Mutating a minibinder against the reductase component of 4-hydroxyphenylacetate 3-monooxygenase

Target reductase: MTSENTDRPSPPVPSEVGEGLKAAFRAHPAGVAIITAMTPDGPVGLTASSVASVAVDPAAIVFSVTRATGSAGAILSAGSFVVHLIDDEHSALAQSFAVSGAERFTPEQGWGALPTGEPYLREARAAMRGHTMTTVAVGSSTVVVAEIDEVLLGRPGRPLVYLDRRFHTLAQDPD

Starting binder, 77 residues: DEMDEEDRALFRRIMRLGLPAFLRMLEQPGEDDGDWRAYFAARLRALRARRGGPELEEWFAFWRDYFRERRRQRRRR

Predicted starting complex, target first:
Amino acid sequence: MTSENTDRPSPPVPSEVGEGLKAAFRAHPAGVAIITAMTPDGPVGLTASSVASVAVDPAAIVFSVTRATGSAGAILSAGSFVVHLIDDEHSALAQSFAVSGAERFTPEQGWGALPTGEPYLREARAAMRGHTMTTVAVGSSTVVVAEIDEVLLGRPGRPLVYLDRRFHTLAQDPD
Amino acid sequence: DEMDEEDRALFRRIMRLGLPAFLRMLEQPGEDDGDWRAYFAARLRALRARRGGPELEEWFAFWRDYFRERRRQRRRR
Repeated sequence: MTSENTDRPSPPVPSEVGEGLKAAFRAHPAGVAIITAMTPDGPVGLTASSVASVAVDPAAIVFSVTRATGSAGAILSAGSFVVHLIDDEHSALAQSFAVSGAERFTPEQGWGALPTGEPYLREARAAMRGHTMTTVAVGSSTVVVAEIDEVLLGRPGRPLVYLDRRFHTLAQDPD
Repeated sequence: DEMDEEDRALFRRIMRLGLPAFLRMLEQPGEDDGDWRAYFAARLRALRARRGGPELEEWFAFWRDYFRERRRQRRRR
């Protein structure tokens, strides 16, 4: 009986598969949200295109963040946060929360606060205050399953779409 | 004005449990019954009663001041 060589093929190099994944998703449209929290060091926030509904009982959503530092780390550690579903008039705001160094939480951007203290975008299509139920680490990213404690519905508006690394709006219906 | 992990953990718990619970905690008698907790309870009541809700900056200032004073009180022990 000969001993079996235990060498197995290594999985593909993550950067090759990862680049393919990015390419596949470039043309896959995603909704856009801004996630905010209050910290003792001030308000924090980030733009996310990974928010999805999970369940209605309990009321739950999912989102992911890349790297657990800065605003993402603060949101992962927060006792509560607000997920804002935004409309097509918020593309500049979404960009401000997606790039480092951009000015954030200015009065001109329309920020207020919930009675519980979290930053709140009054003109959002919807705002959902929630807390982390559980997280799953995936490389440098973290998947958050959040239970929603409160939903504030805003005015109807056309959704903001992320596609081809740009923000887009939906065409209006012809009348 | 350097927050430690104890302060950060308390803040996370306050935000999770909500402000009514935090207000009750400030108003309960305890070993440290100084006027400082009553001051912040009154300030919190005023913020929550603000017509149209408080501004974001007012919330940030409240939390900064509260945790600064809480750290001062711990040093006196």

The site comprised strands and loops around target residues M38–P43, S77–S80 and W111–P119, along with F105, R122, R129 and H131. The binder met it mainly through helices 1 and 4. All structures and effects on binding were computed predictions, not measurements. Every mutation was in the binder.

1. W36F/F60W changed W36 in helix 3, which had no steady target contact, and F60 in helix 4, which lay against target D41 and G42. The candidate was predicted to bind about as well as the start, which remained the running best. W60 also reached target M38 and P43, so there seemed to be room for a larger ring, without evident benefit.

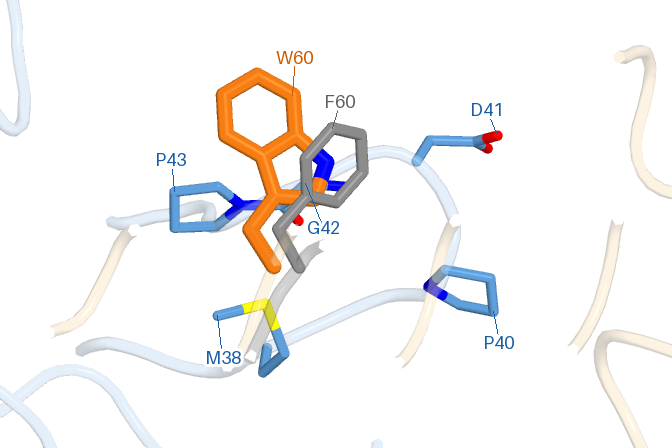
F60W beside target M38 and P40–P43, with the old side chain gray, the new one orange and target residues blue. The close-ups each come from a single predicted structure, whose polar contacts are dashed; some don't hold up in repeat predictions, and the text doesn't count them.

2. M15T shortened a helix 1 side chain that touched target G79, G117 and E118. Against the running best, predicted binding was worse. The binder could not be placed reliably, but threonine probably lacked methionine's reach, and its β-branch suits a helix poorly.

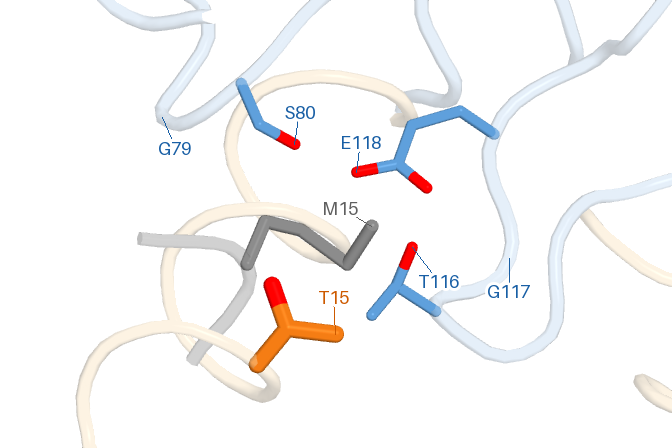
M15T laid onto the earlier pose, near target G79, S80 and T116–E118.

3. F11P removed a helix 1 ring that rested on target M38, T39 and P40. Modelled binding deteriorated sharply, leaving no dependable pose. Proline lacks a backbone amide hydrogen and likely distorted the helix.

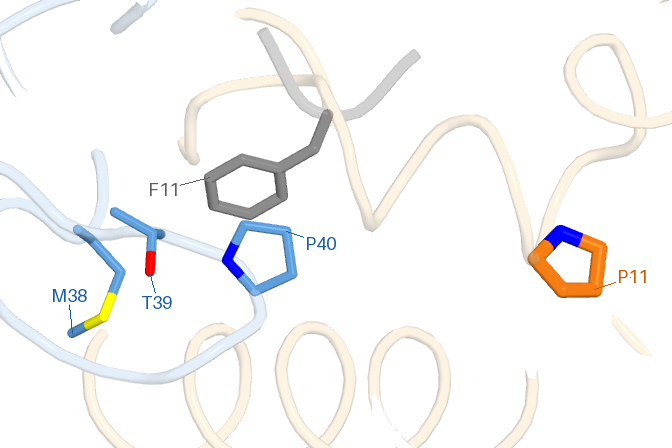
F11P laid onto the earlier pose, beside target M38, T39 and P40.

4. L56V trimmed the helix 4 leucine nestled among target M38, P43, F105 and P119. Per the model, binding moved steeply downward. The new contacts were uncertain, though valine was presumably too short to fill this hydrophobic pocket.

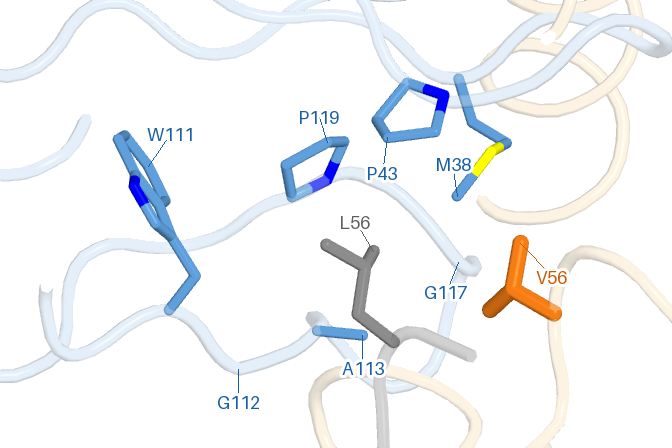
L56V overlaid on the earlier pose, with target M38, P43, W111 and P119.

5. R16P replaced a helix 1 arginine that contacted target G79 and hydrogen-bonded to target H131. Predicted affinity was severely compromised, and no reliable placement emerged. Losing the hydrogen bond and kinking the helix could both have contributed.

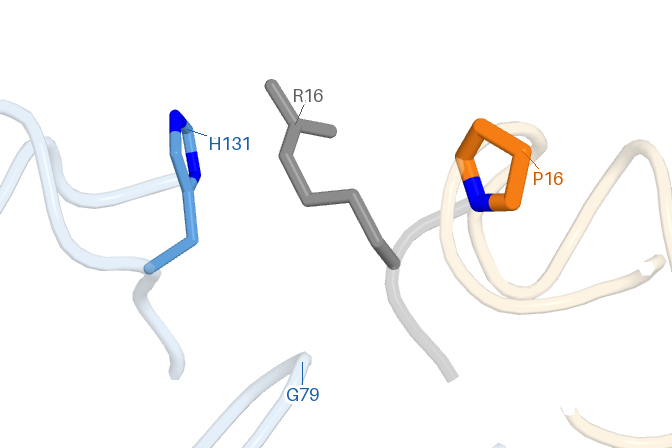
R16P overlaid on the earlier pose, with target G79 and H131.

6. R12M/L56K altered the pocket leucine along with helix 1 R12, which touched target S77 and A78 and hydrogen-bonded to the S77 backbone. The candidate behaved as a much poorer binder in the prediction, with its position unresolved. Burying a lysine charge among nonpolar residues was a plausible cause, although R12M may have contributed.

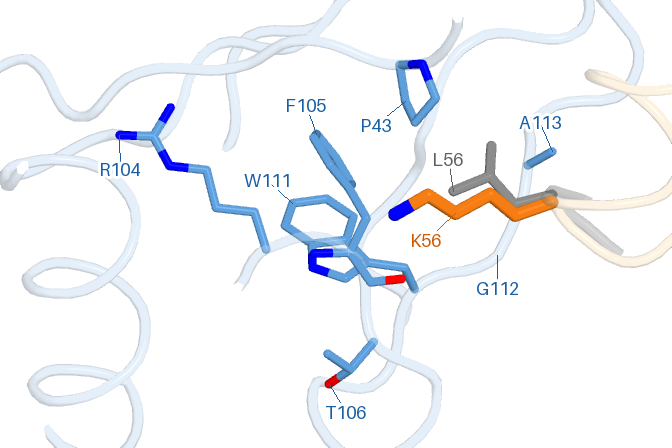
L56K laid onto the earlier pose, among target P43, F105 and W111–A113.

7. M3I/R12E changed M3, a loop residue lying on target P40, and reversed the charge of R12 beside target S77. Computed binding was far worse than for the running best, with no trustworthy pose. Glutamate cannot replace arginine as a hydrogen-bond donor, which may have mattered, but the two effects could not be separated.

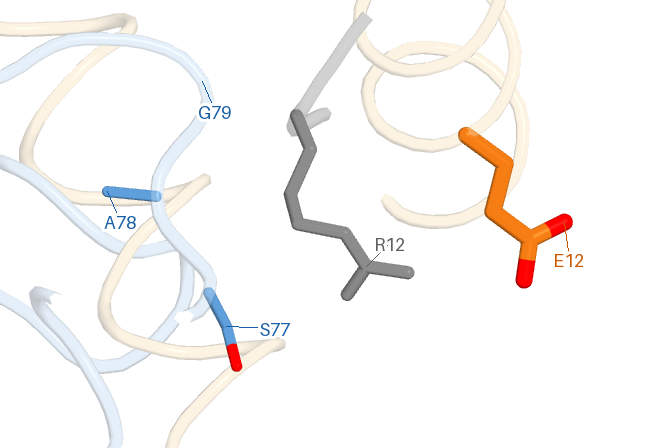
R12E laid onto the earlier pose, beside target S77, A78 and G79.

8. M15L put a branched hydrophobic residue at the contact with target G79, G117 and E118. Predicted binding deteriorated, and the placement was uncertain. Since threonine had also lost ground, this glycine-lined surface seemed to prefer methionine's slender, flexible chain.

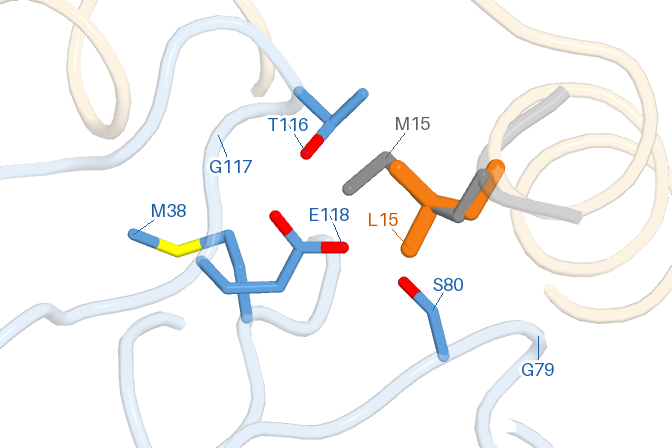
M15L near target M38, G79, S80 and T116–E118.

9. W59V shrank a helix 4 tryptophan that leaned on target A113 and G117. Modelled binding moved upward, and this became the running best. Valine kept both contacts. Binder P54 gained a backbone-to-backbone hydrogen bond with target A113 and binder F60 reached target M38, while binder R12 lost target A78. Removing the bulky indole probably let the neighbouring loop settle against the target strand.

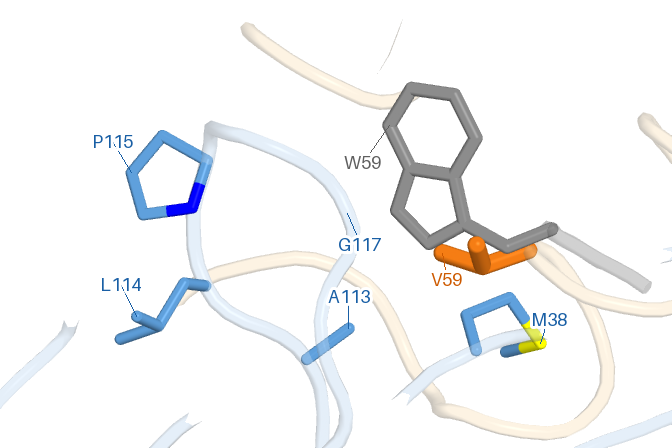
W59V with target M38, A113–P115 and G117.

10. E2D/R8E, on the W59V background, changed loop residue E2, which had no steady partner, and helix 1 R8, which formed a salt bridge with target D41. Predicted affinity was essentially unaltered, and the pair was not kept. E8 lay against target P40 instead, suggesting that the salt bridge was dispensable.

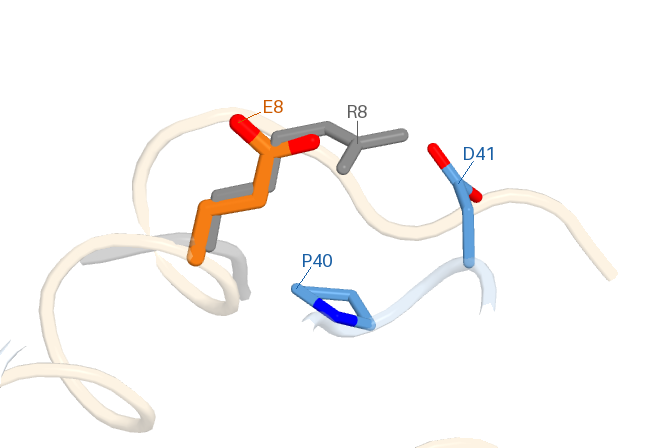
R8E beside target P40 and D41.

11. L56R/E57M replaced the leucine held by target P43, F105 and P119, and its helix 4 neighbour, which grazed target P107. The candidate was modelled as a far weaker binder and could not be positioned confidently. A charge in the hydrophobic pocket was again the likely problem, though E57M was not tested alone.

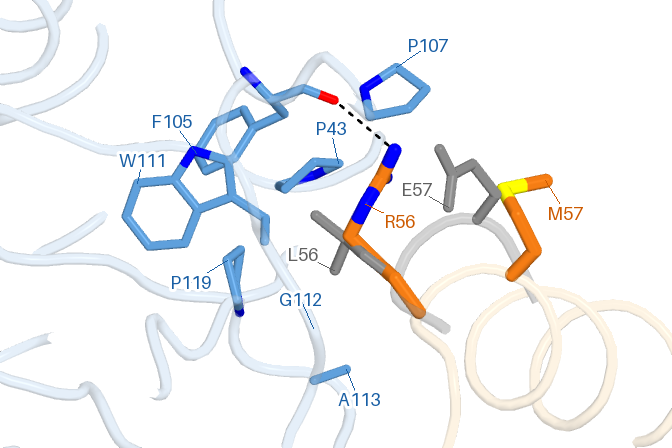
L56R/E57M among target P43, F105, P107 and P119.

12. L19Y/G52Y introduced tyrosines at helix 2 L19, which contacted target T116, and loop residue G52, which brushed target R122. Compared with the running best, predicted binding was much worse, without a settled pose. A ring at position 19 may have crowded the interface, or the loop may have needed glycine's flexibility.

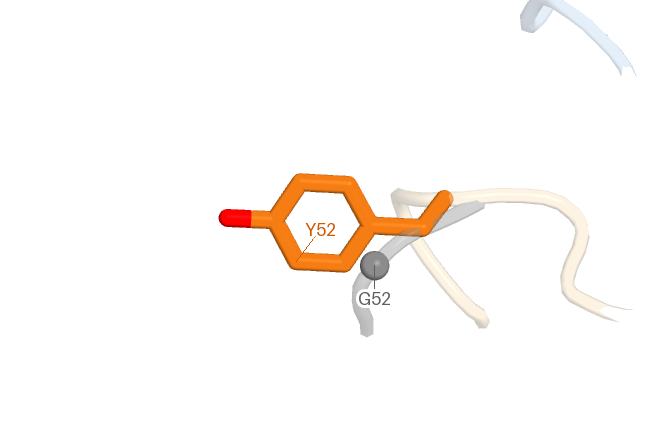
G52Y laid onto the earlier pose, with no target residue close enough to draw.

13. F11R put a charged side chain in place of the ring on target M38, T39 and P40. Computed binding stayed roughly unchanged, and F11 was retained. The pose shifted, with R11 touching target P40 and forming a salt bridge to target D41. Binder M3 and R8 lost their respective contacts with those residues, binder I14 gained P40, and binder M15 exchanged target G79 for T39 and S77. Unlike proline, helix-friendly arginine apparently allowed compensating contacts.

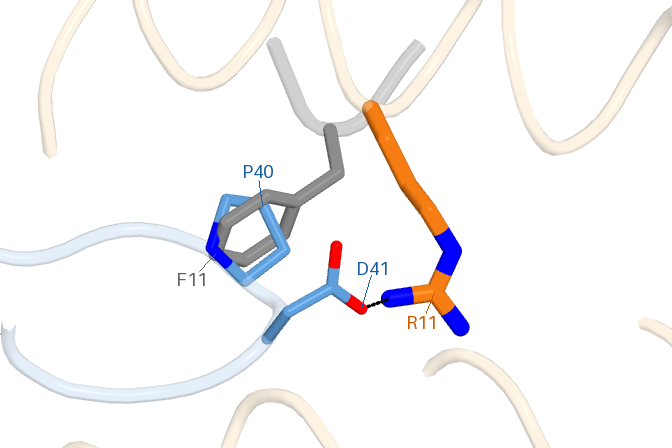
F11R beside target P40 and D41, with the old binder laid onto the new pose.

14. L56A/F60Y cut back the leucine facing target P43, F105 and P119 and added a hydroxyl to the ring on target M38, D41 and G42. Per the model, binding fell steeply, and the contacts were unresolved. Given the L56V result, an underfilled pocket was the likelier cause, although the tyrosine could not be ruled out.

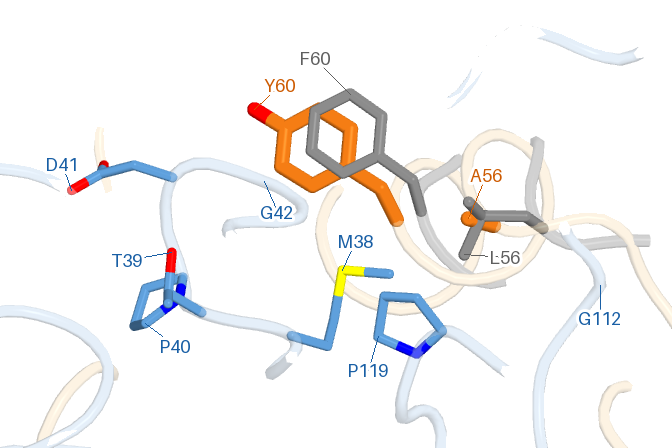
L56A/F60Y with target M38–G42, G112 and P119.

15. R48L replaced a helix 3 arginine that only skimmed target P115. Predicted affinity improved, and R48L joined W59V in the running best. Leucine packed against P115, probably a better nonpolar match for the proline ring. Binder L19 also gained target G117, while binder M15 lost target G79 and binder V59 lost target A113.

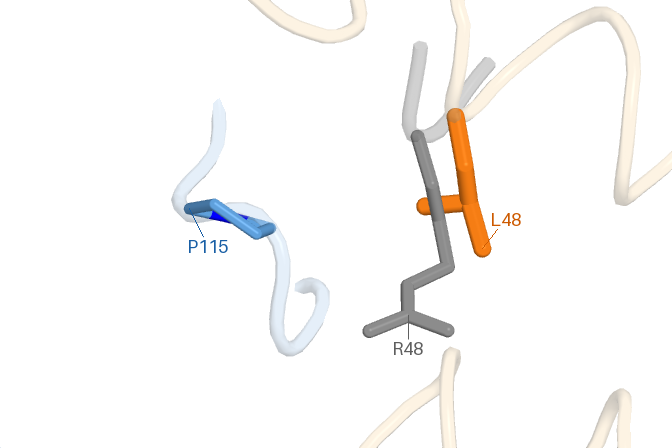
R48L beside target P115.

16. R51E/W63L changed loop residue R51, which had no steady target contact, and helix 4 W63, which lightly touched target M38. The candidate was predicted to be a greatly improved binder, and both mutations were kept. E51 still had no steady partner and L63 still only grazed M38, which gained contact with binder M15 and lost it with binder L56. These contacts did not explain so large a gain. Reduced crowding or altered charge may have helped, but neither mutation could be credited alone.

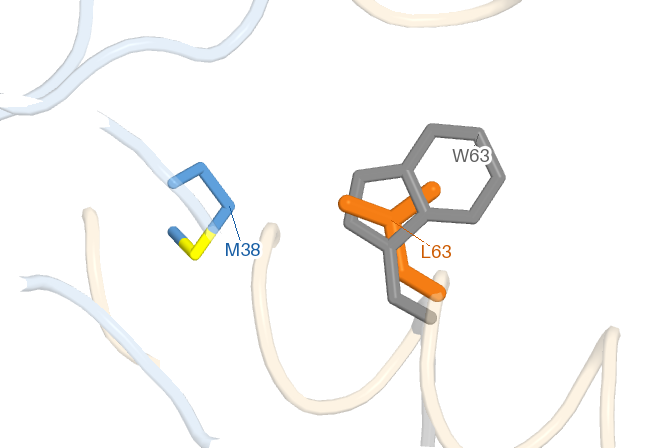
W63L beside target M38.

The best design overall was R48L/R51E/W59V/W63L, with a confidently modelled interface and far better predicted binding than the start.

Final sequence: DEMDEEDRALFRRIMRLGLPAFLRMLEQPGEDDGDWRAYFAARLRALLAREGGPELEEVFAFLRDYFRERRRQRRRR

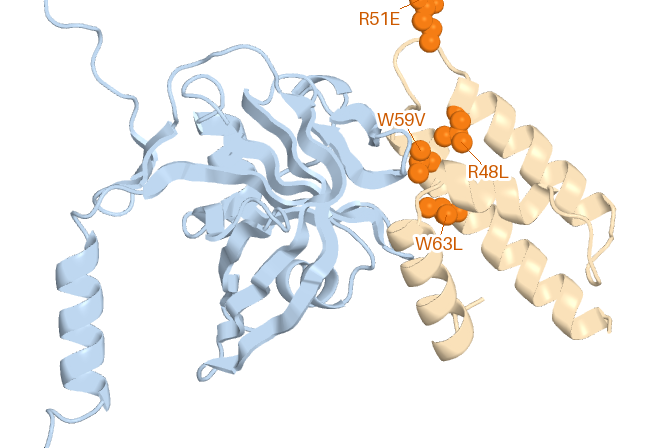
The final complex, with the target pale blue, the binder pale orange and the side chains that differ from the start as orange spheres.

The predictions favored a largely nonpolar binder face, with leucine at 56 in the pocket formed by target P43, F105 and P119, and flexible methionine at 15 against target M38, G117 and E118. They preferred valine to tryptophan at 59 and leucine to arginine at 48, beside target P115, and they favored E51 and L63 as a pair. Binder F11 and F60 covered target M38–G42, although arginine at 11 was tolerated, as was tryptophan at 60 alongside W36F.

Around that core, binder R16 hydrogen-bonded to target H131, and the backbones of binder L19 and P54 paired with those of target T116 and A113. A salt bridge to target D41 appeared optional. The predictions argued against proline in helix 1, threonine or leucine at 15, and smaller or charged residues at 56. Replacing R12 or placing tyrosines at 19 and 52 also looked risky, though that evidence came only from paired mutations.